# Designing a nanobody against a divalent cation tolerance protein

The target was a divalent cation tolerance protein from Pseudonocardiaceae: MVVHLLVTTTTPNRESGANLATSALSAHLAATSQLIGPLDSFFWHLGENGTGEEWNVTFKTTDARYAELEAHIVENHPWKKPEVTAVEIVRGTDAYLRWVEEATTDRSSSG

The starting nanobody, numbered sequentially rather than by an antibody scheme, was: EVQLVESGGGVVQPGGSLRLSCVASRIDDDGDYKAWYRQTPGNQRDWLATINANDKTMYADSVKGRFTVSRDNAKNTVYLQMNSLRPEDTALYYCRDGRANYWGQGTLVTVSS

Predicted complex (target, then binder):
């Protein structure tokens, strides 16, 4: 049984988000990615409320690829402690979910 | 509160070089994000370069190969080496240090023939 995931990070500029999206897809770590922004972000910062302008970046992938996708995002992220979180996609069309599996197949495997 | 002080701007001829510096007044533990932006009148700030905690660098296409970002964490300072400057690089240059939206006054770079 394949577990499909929606993975989320945020970035401080659109270009960094696009870079993460493009590189993750090129490595077959995600099937698709979307950027949403600019967003007003509010967060705890240095003992007070902080604000920033950020872009939300989402990825569709499988549980089998999540650890590698997470490591890829963290290594290449502009921030030291980025959000990288996942939620399970509990329902979707069969064709779409199968495509997510096929698009994230590790091409370096030799079985 | 984080204060950012940019310096090193000036007037140069096309093809010239400048080195910009930015000092942050406070270390931001989440803010091993060091970046450079620039702004022309009437426009939003454009992202130029980033260096992350793993020394991975990223550049906007317009400056790739001409600009180099670096940092000195002991001095809480980020640098931008700008080579092969063009008239379109004329702008007010800003740095970022950390996640939160703190901006300094910027340093002006003018490239004119």
């Amino acid at each position: 049984m394949v577990v499909h995931l929606l993975v989320t990070t945020t970035t401080p500029n659109r270009e960094s988000g696009a870079n993460l999206a493009t590189s993750a897809l090129s490595a077959h770590l995600a099937a698709t990615s979307q950027l949403i922004g600019p967003l007003d972000s509010f967060f705890w910062h240095l003992g007070e409320n902080g604000t920033g302008e950020e872009w939300n970046v989402t990825f569709k992938t499988t549980d089998a690829r999540y650890a590698e996708l997470e490591a890829h995002i963290v290594e290449n992220h502009p921030w030291k402690k980025p959000e990288v979180t996942a939620v399970e996609i509990v329902r979707g069309t069969d064709a779409y979910l199968r495509w997510v599996e096929e698009a994230t197949t590790d091409r370096s495997s030799s079985g | 509160e984080v204060q950012l002080v940019e310096s090193g701007g000036g007037v140069v001829q096309p093809g010239g070089s400048l080195r910009l510096s930015c000092v942050a007044s406070r270390i931001d533990d989440d803010g091993d994000y060091k970046a450079w932006y620039r702004q022309t009148p009437g426009n939003q700030r454009d992202w130029l370069a980033t260096i992350n905690a793993n020394d991975k660098t990223m550049y906007a296409d317009s400056v790739k190969g001409r600009f180099t970002v670096s940092r000195d964490n002991a001095k809480n300072t980020v640098y931008l080496q700008m080579n092969s400057l063009r008239p379109e690089d004329t702008a007010l240059y800003y740095c970022r240090d950390g996640r939160a939206n703190y901006w300094g006054q910027g340093t002006l770079v003018t490239v004119s023939s």

All structures and binding effects described here were computed, not measured.

## Around target K80 and K81

In round 1, our model estimated that the binder replacements D30P, D32S, A53E and Y102E greatly diminished binding relative to the start, which remained the reference (the best design so far). Binder D30 had formed a salt bridge with target K81, while binder D32 and A53 lay against target K80. Removing two CDR1 acids beside these lysines may have hurt, but the variant could not be placed reliably.

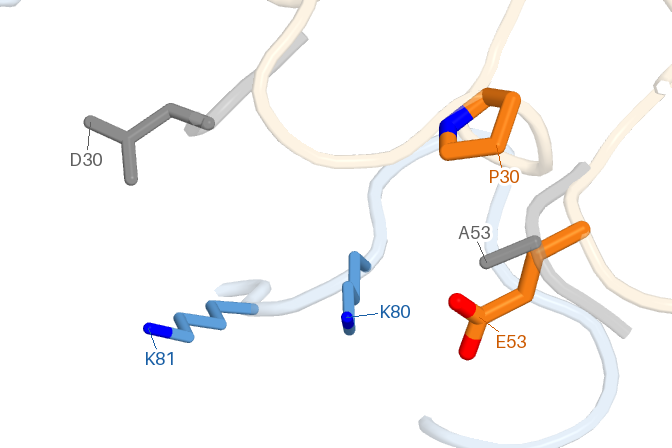
A53E and D30P beside target K80 and K81, with old side chains gray, new ones orange and target residues blue. Only one of the repeated predictions is pictured each time, with dashes for its possible hydrogen bonds; a bond that most other predictions lack is treated as absent in the text.

## CDR3 and the target's aromatic residues

In round 2, the binder with R99Y underperformed the reference in the prediction. Arginine had rested on target F43 and W79 and paired with target E54. Tyrosine kept target W79 and reached target H45 and the K81 backbone, but its neutral ring could not preserve the salt bridge, a likely cost.

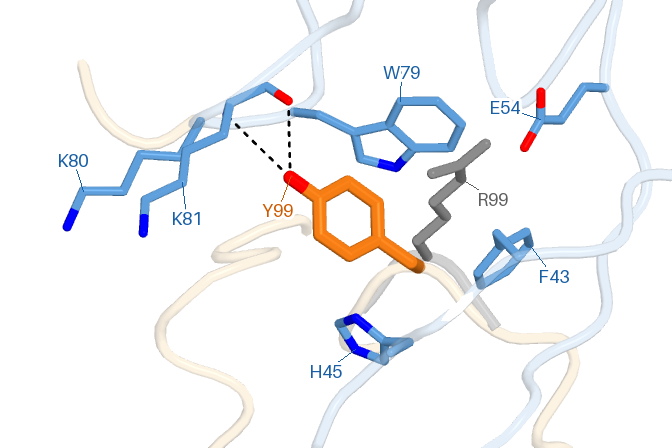
R99Y among target F43, H45, E54, W79 and K81.

Round 3's A100P variant was expected to bind more strongly and became the reference. Both alanine and proline sat against target F43 and H45, so the contacts did not explain the gain. Proline restricts the backbone and may have steadied CDR3 in its bound shape.

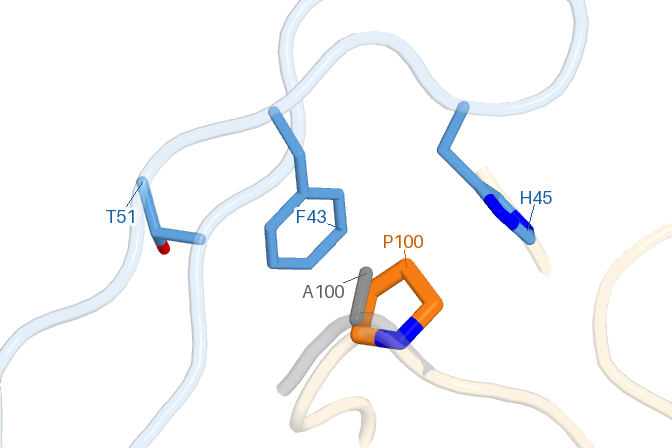
A100P next to target F43 and H45.

## CDR1 and CDR2 along target E75 to K80

Round 4's Y33Q variant was predicted to lose much of its affinity. In CDR1, the tyrosine had nestled against target P12, P78 and W79 and hydrogen-bonded to target N13. No dependable structure emerged, but glutamine's flexible, polar side chain may have suited this cluster of rings poorly.

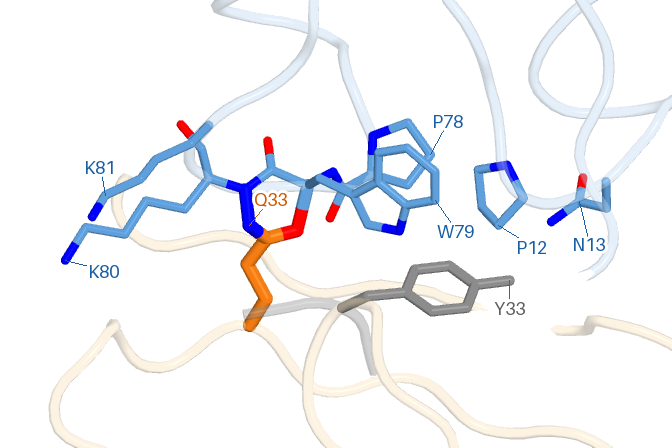
Y33Q near target P12, N13, P78 and W79.

In round 5, the model estimated that D28T, N54K and K56V sharply reduced binding. The new lysine formed a salt bridge with target E75, but binder positions 52 and 54 lost their hydrogen bonds to that residue's backbone, and the valine found no lasting partner. Binder position 28 also gave up its bond to target H45. The added charge pair apparently could not cover these losses.

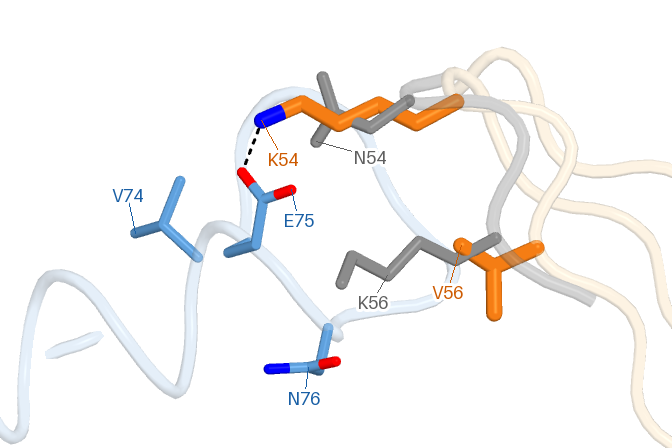
N54K and K56V beside target E75 and N76.

In round 6, the binder with D28S, D32E, Y33G and K56I was computed to outbind the reference, and all four replacements were carried forward. The longer E32 lay against target W79 and K80 and bonded to the K80 backbone, while isoleucine covered target E75 and N76. Binder D30 added a backbone hydrogen bond to target K80. The tyrosine ring thus proved dispensable in this setting, perhaps because glycine let CDR1 settle differently, though no replacement could be credited alone.

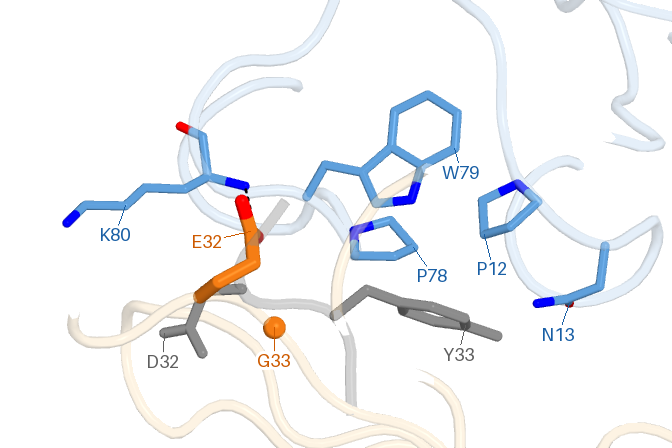
D32E and Y33G near target P78, W79 and K80.

Round 7's variant, with E32D, M58N and R96K, was expected to bind more weakly than the reference. Aspartate, one methylene shorter than glutamate, no longer bonded to the target K80 backbone, and binder D30 lost its bond there too. Binder N58 gave up methionine's packing against target S16 and N19. A new bond from binder Y37 to target N13 evidently did not compensate.

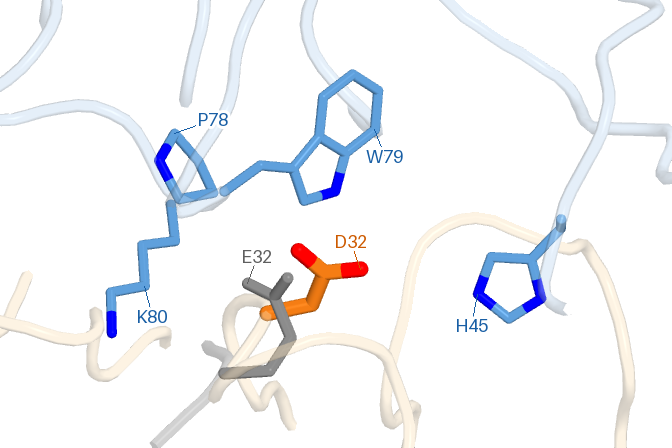
E32D beside target H45, W79 and K80.

## CDR3 at the target strands, and the neighboring loops

In round 8, the S28Y, E32K, T50F and R99H variant was predicted to suffer a large loss of affinity. No credible complex was obtained, leaving only the earlier contacts as clues. Lysine put a positive charge at a position facing target K80, phenylalanine added bulk by target P78, and histidine lacked arginine's reach toward target E54.

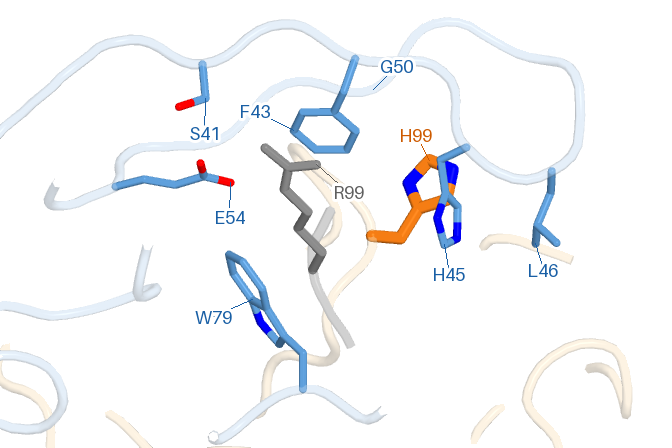
R99H laid onto the earlier design's pose, with target F43, E54 and W79.

In round 9, our model estimated that N101D alone greatly weakened binding. Aspartate kept the backbone pairing with target T51 and the contact with target G52, and added a bond to the target E53 backbone. Over in CDR1, however, binder D30 and E32 lost their hold on target K80. A local gain seemed to be outweighed by a loss in another loop.

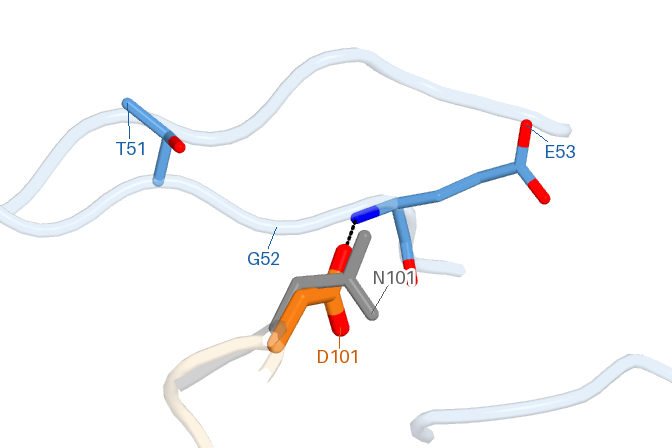
N101D along target T51, G52 and E53.

In round 10, the binder with G31S, G33Q, N52S and G98N fell far short of the reference in predicted binding, and its placement was uncertain. Binder N52 had bonded to the backbone of target E75 and H77, a span serine might not manage. Replacing three glycines could also have restricted the shapes open to CDR1 and CDR3.

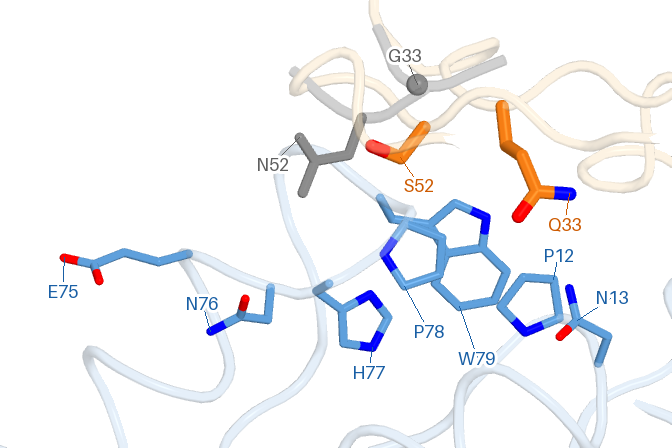
N52S and G33Q near target E75, H77 and P78.

Round 11's I56F, R99S and N101R variant was expected to bind far more weakly. Modelling gave no trustworthy arrangement. Serine could hardly have reproduced arginine's contacts with target F43, W79 and E54, and an arginine two positions along, formerly facing target T51 and G52, was apparently no substitute.

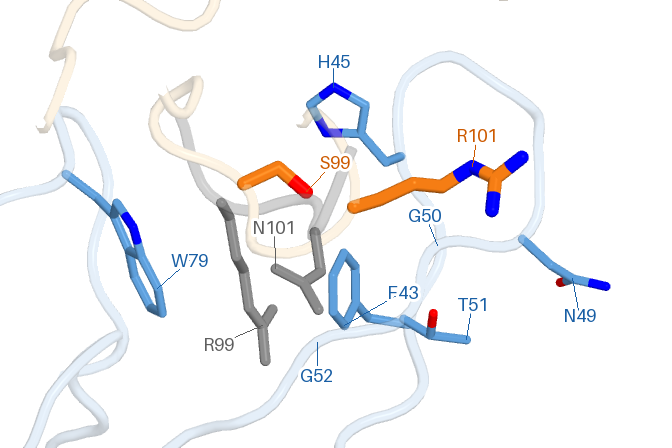
N101R and R99S laid onto the earlier design's pose, with target F43, T51, G52 and W79.

In round 12, the N52G, I56Q, G98D and R99G variant was computed to lose affinity heavily. The binder adopted a different pose, with D98 bonding to the backbone of target K80 and K81. The two new glycines removed the side chains that had engaged target E75, H77 and E54, which plausibly freed the nanobody to shift.

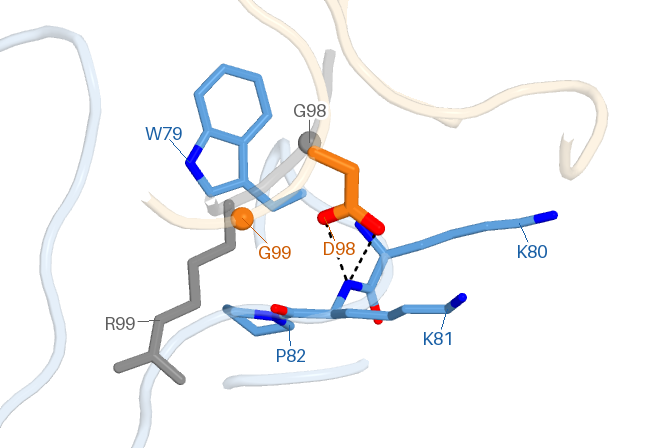
G98D and R99G near target W79, K80 and K81, with the old binder laid onto the new pose.

## Target P78 and its surroundings

In round 13, the model estimated that E32V, N52T and I56N markedly diminished binding. Valine's side chain could not bond to the target K80 backbone. Threonine touched target N76, H77 and P78 but lacked asparagine's bonds to the target backbone. New hydrogen bonds, including one from binder N56 to target N76, seemed a poor exchange.

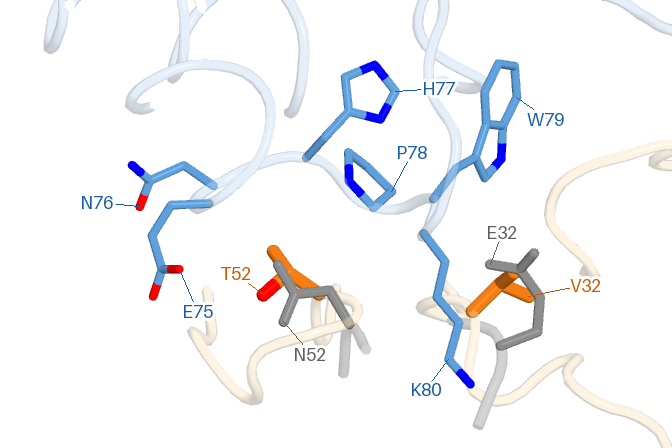
N52T and E32V along target E75 to K80.

In round 14, the binder with S28V, D30M, R99Y and N101S was predicted to underperform the reference by a wide margin. Tyrosine retained the packing against target F43 and W79 but again lacked the salt bridge, suggesting that covering those rings was not enough. Binder position 30 also let go of target K80, and binder position 101 of target T51 and G52, so the cost may have been shared.

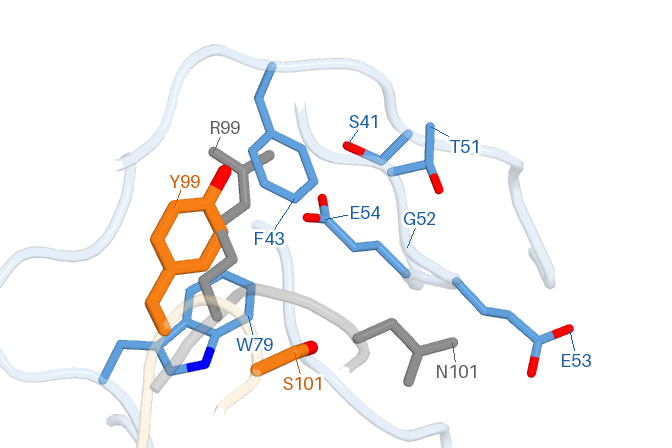
R99Y and N101S with target F43, T51, E54 and W79.

Round 15's variant, carrying T50D, N54H, I56L and G98S, was expected to show much weaker binding. It had no reliable bound structure. Binder T50 had leaned on target P78, where burying an aspartate's charge would probably be costly, and binder N54 had supplied a bond to the target E75 backbone.

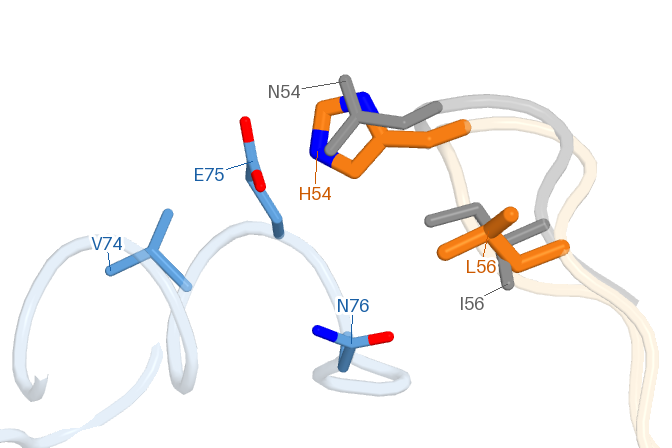
I56L and N54H beside target V74, E75 and N76.

In round 16, the N52E, R99E and Y102S variant dropped steeply in predicted affinity. Its geometry remained unresolved, but the chemistry suggested two problems. Glutamate at binder position 52 could not donate hydrogen bonds as asparagine had, and at binder position 99 it would face the like charge of target E54.

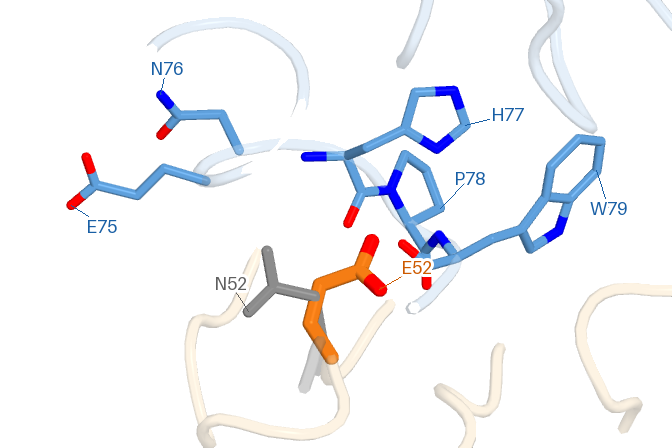
N52E laid onto the earlier design's pose, with target E75, H77 and P78.

In round 17, our model estimated that S28W, G31D and T50V severely reduced binding. Binder S28 and G31 had only grazed target L46 and K80, respectively, and valine is about the size of the threonine that had met target P78. With no convincing complex to inspect, the contacts left this loss unexplained.

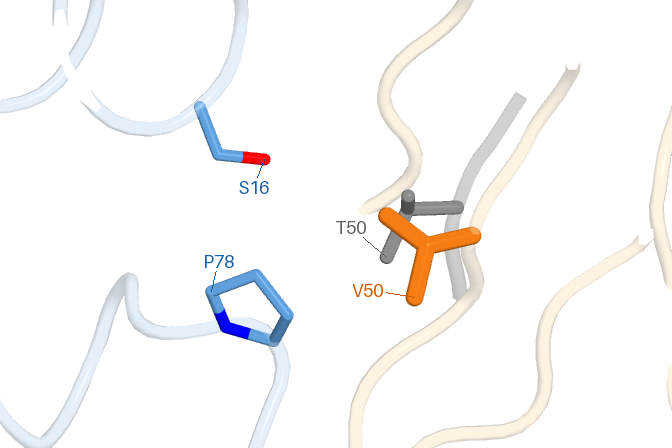
T50V with target S16 and P78.

## The target strand at T51 and the helix at N19

In round 18, the binder with M58N, R96K and N101D was predicted to outbind the reference and took its place. As in round 9, D101 bonded to the target E53 backbone, but now CDR1 kept its hold on target K80. As in round 7, binder Y37 gained a bond to target N13, while binder N58 and K96 themselves made little contact. Each replacement had appeared in a losing variant, so their value apparently depended on the combination, and perhaps on retaining binder E32.

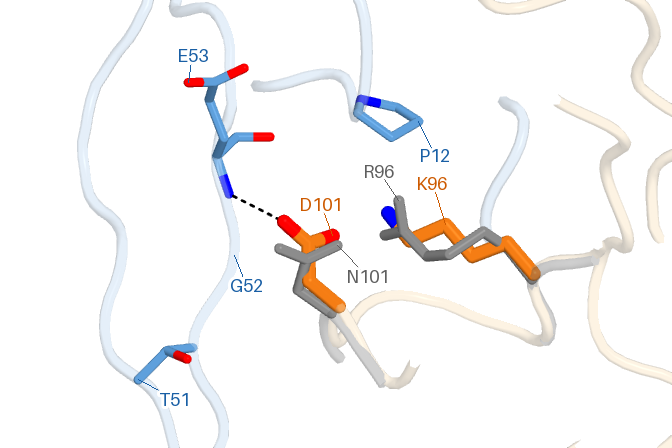
N101D and R96K with target P12, T51, G52 and E53.

Round 19's D30G, I56H and N58F variant was expected to bind about as well as the reference, which was retained. Glycine lost the bond to target K80, while histidine bonded to target E75 and phenylalanine settled against target N76. These changes may have roughly cancelled.

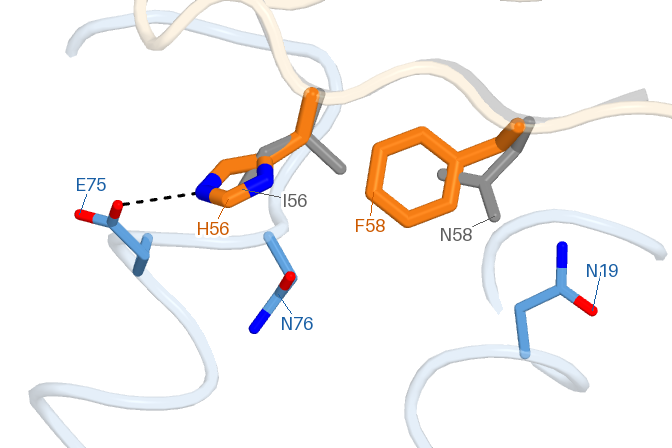
I56H and N58F near target N19, E75 and N76.

## What the target wants from a binder

The best design came from round 18 and was predicted to bind far better than the start. It carried D28S, D32E, Y33G, K56I, M58N, R96K, A100P and N101D, and its interface was modelled with confidence.

Its sequence was: EVQLVESGGGVVQPGGSLRLSCVASRISDDGEGKAWYRQTPGNQRDWLATINANDITNYADSVKGRFTVSRDNAKNTVYLQMNSLRPEDTALYYCKDGRPDYWGQGTLVTVSS

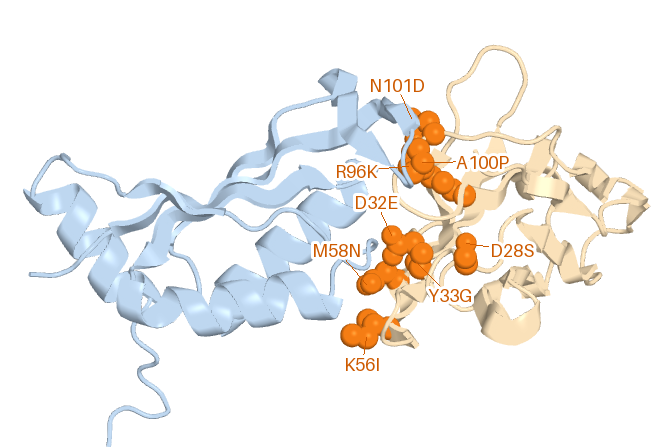
The final complex, with the target pale blue, the binder pale orange and side chains that differ from the start as orange spheres.

In CDR3, the predictions favored arginine at position 99, long enough to lie on target F43 and W79 while pairing with target E54. They favored proline at binder position 100, against target F43 and H45. Binder position 101 paired with the target T51 backbone as either asparagine or aspartate, with aspartate preferred only alongside M58N and R96K.

In the other loops, the predictions favored side chains that could reach the target's backbone: glutamate at binder position 32 for target K80, and asparagines at binder positions 52 and 54 for the stretch from target E75 to H77. The best design also kept a small, uncharged T50 against target P78, with glycine at binder position 33 and isoleucine at 56, although none of these was tested alone.

The predictions argued against giving up binder R99 or N52, shortening binder E32, or placing glutamine at binder position 33. Much of that evidence came from grouped replacements, and across them a new contact seldom improved predicted binding when established backbone hydrogen bonds were lost in exchange.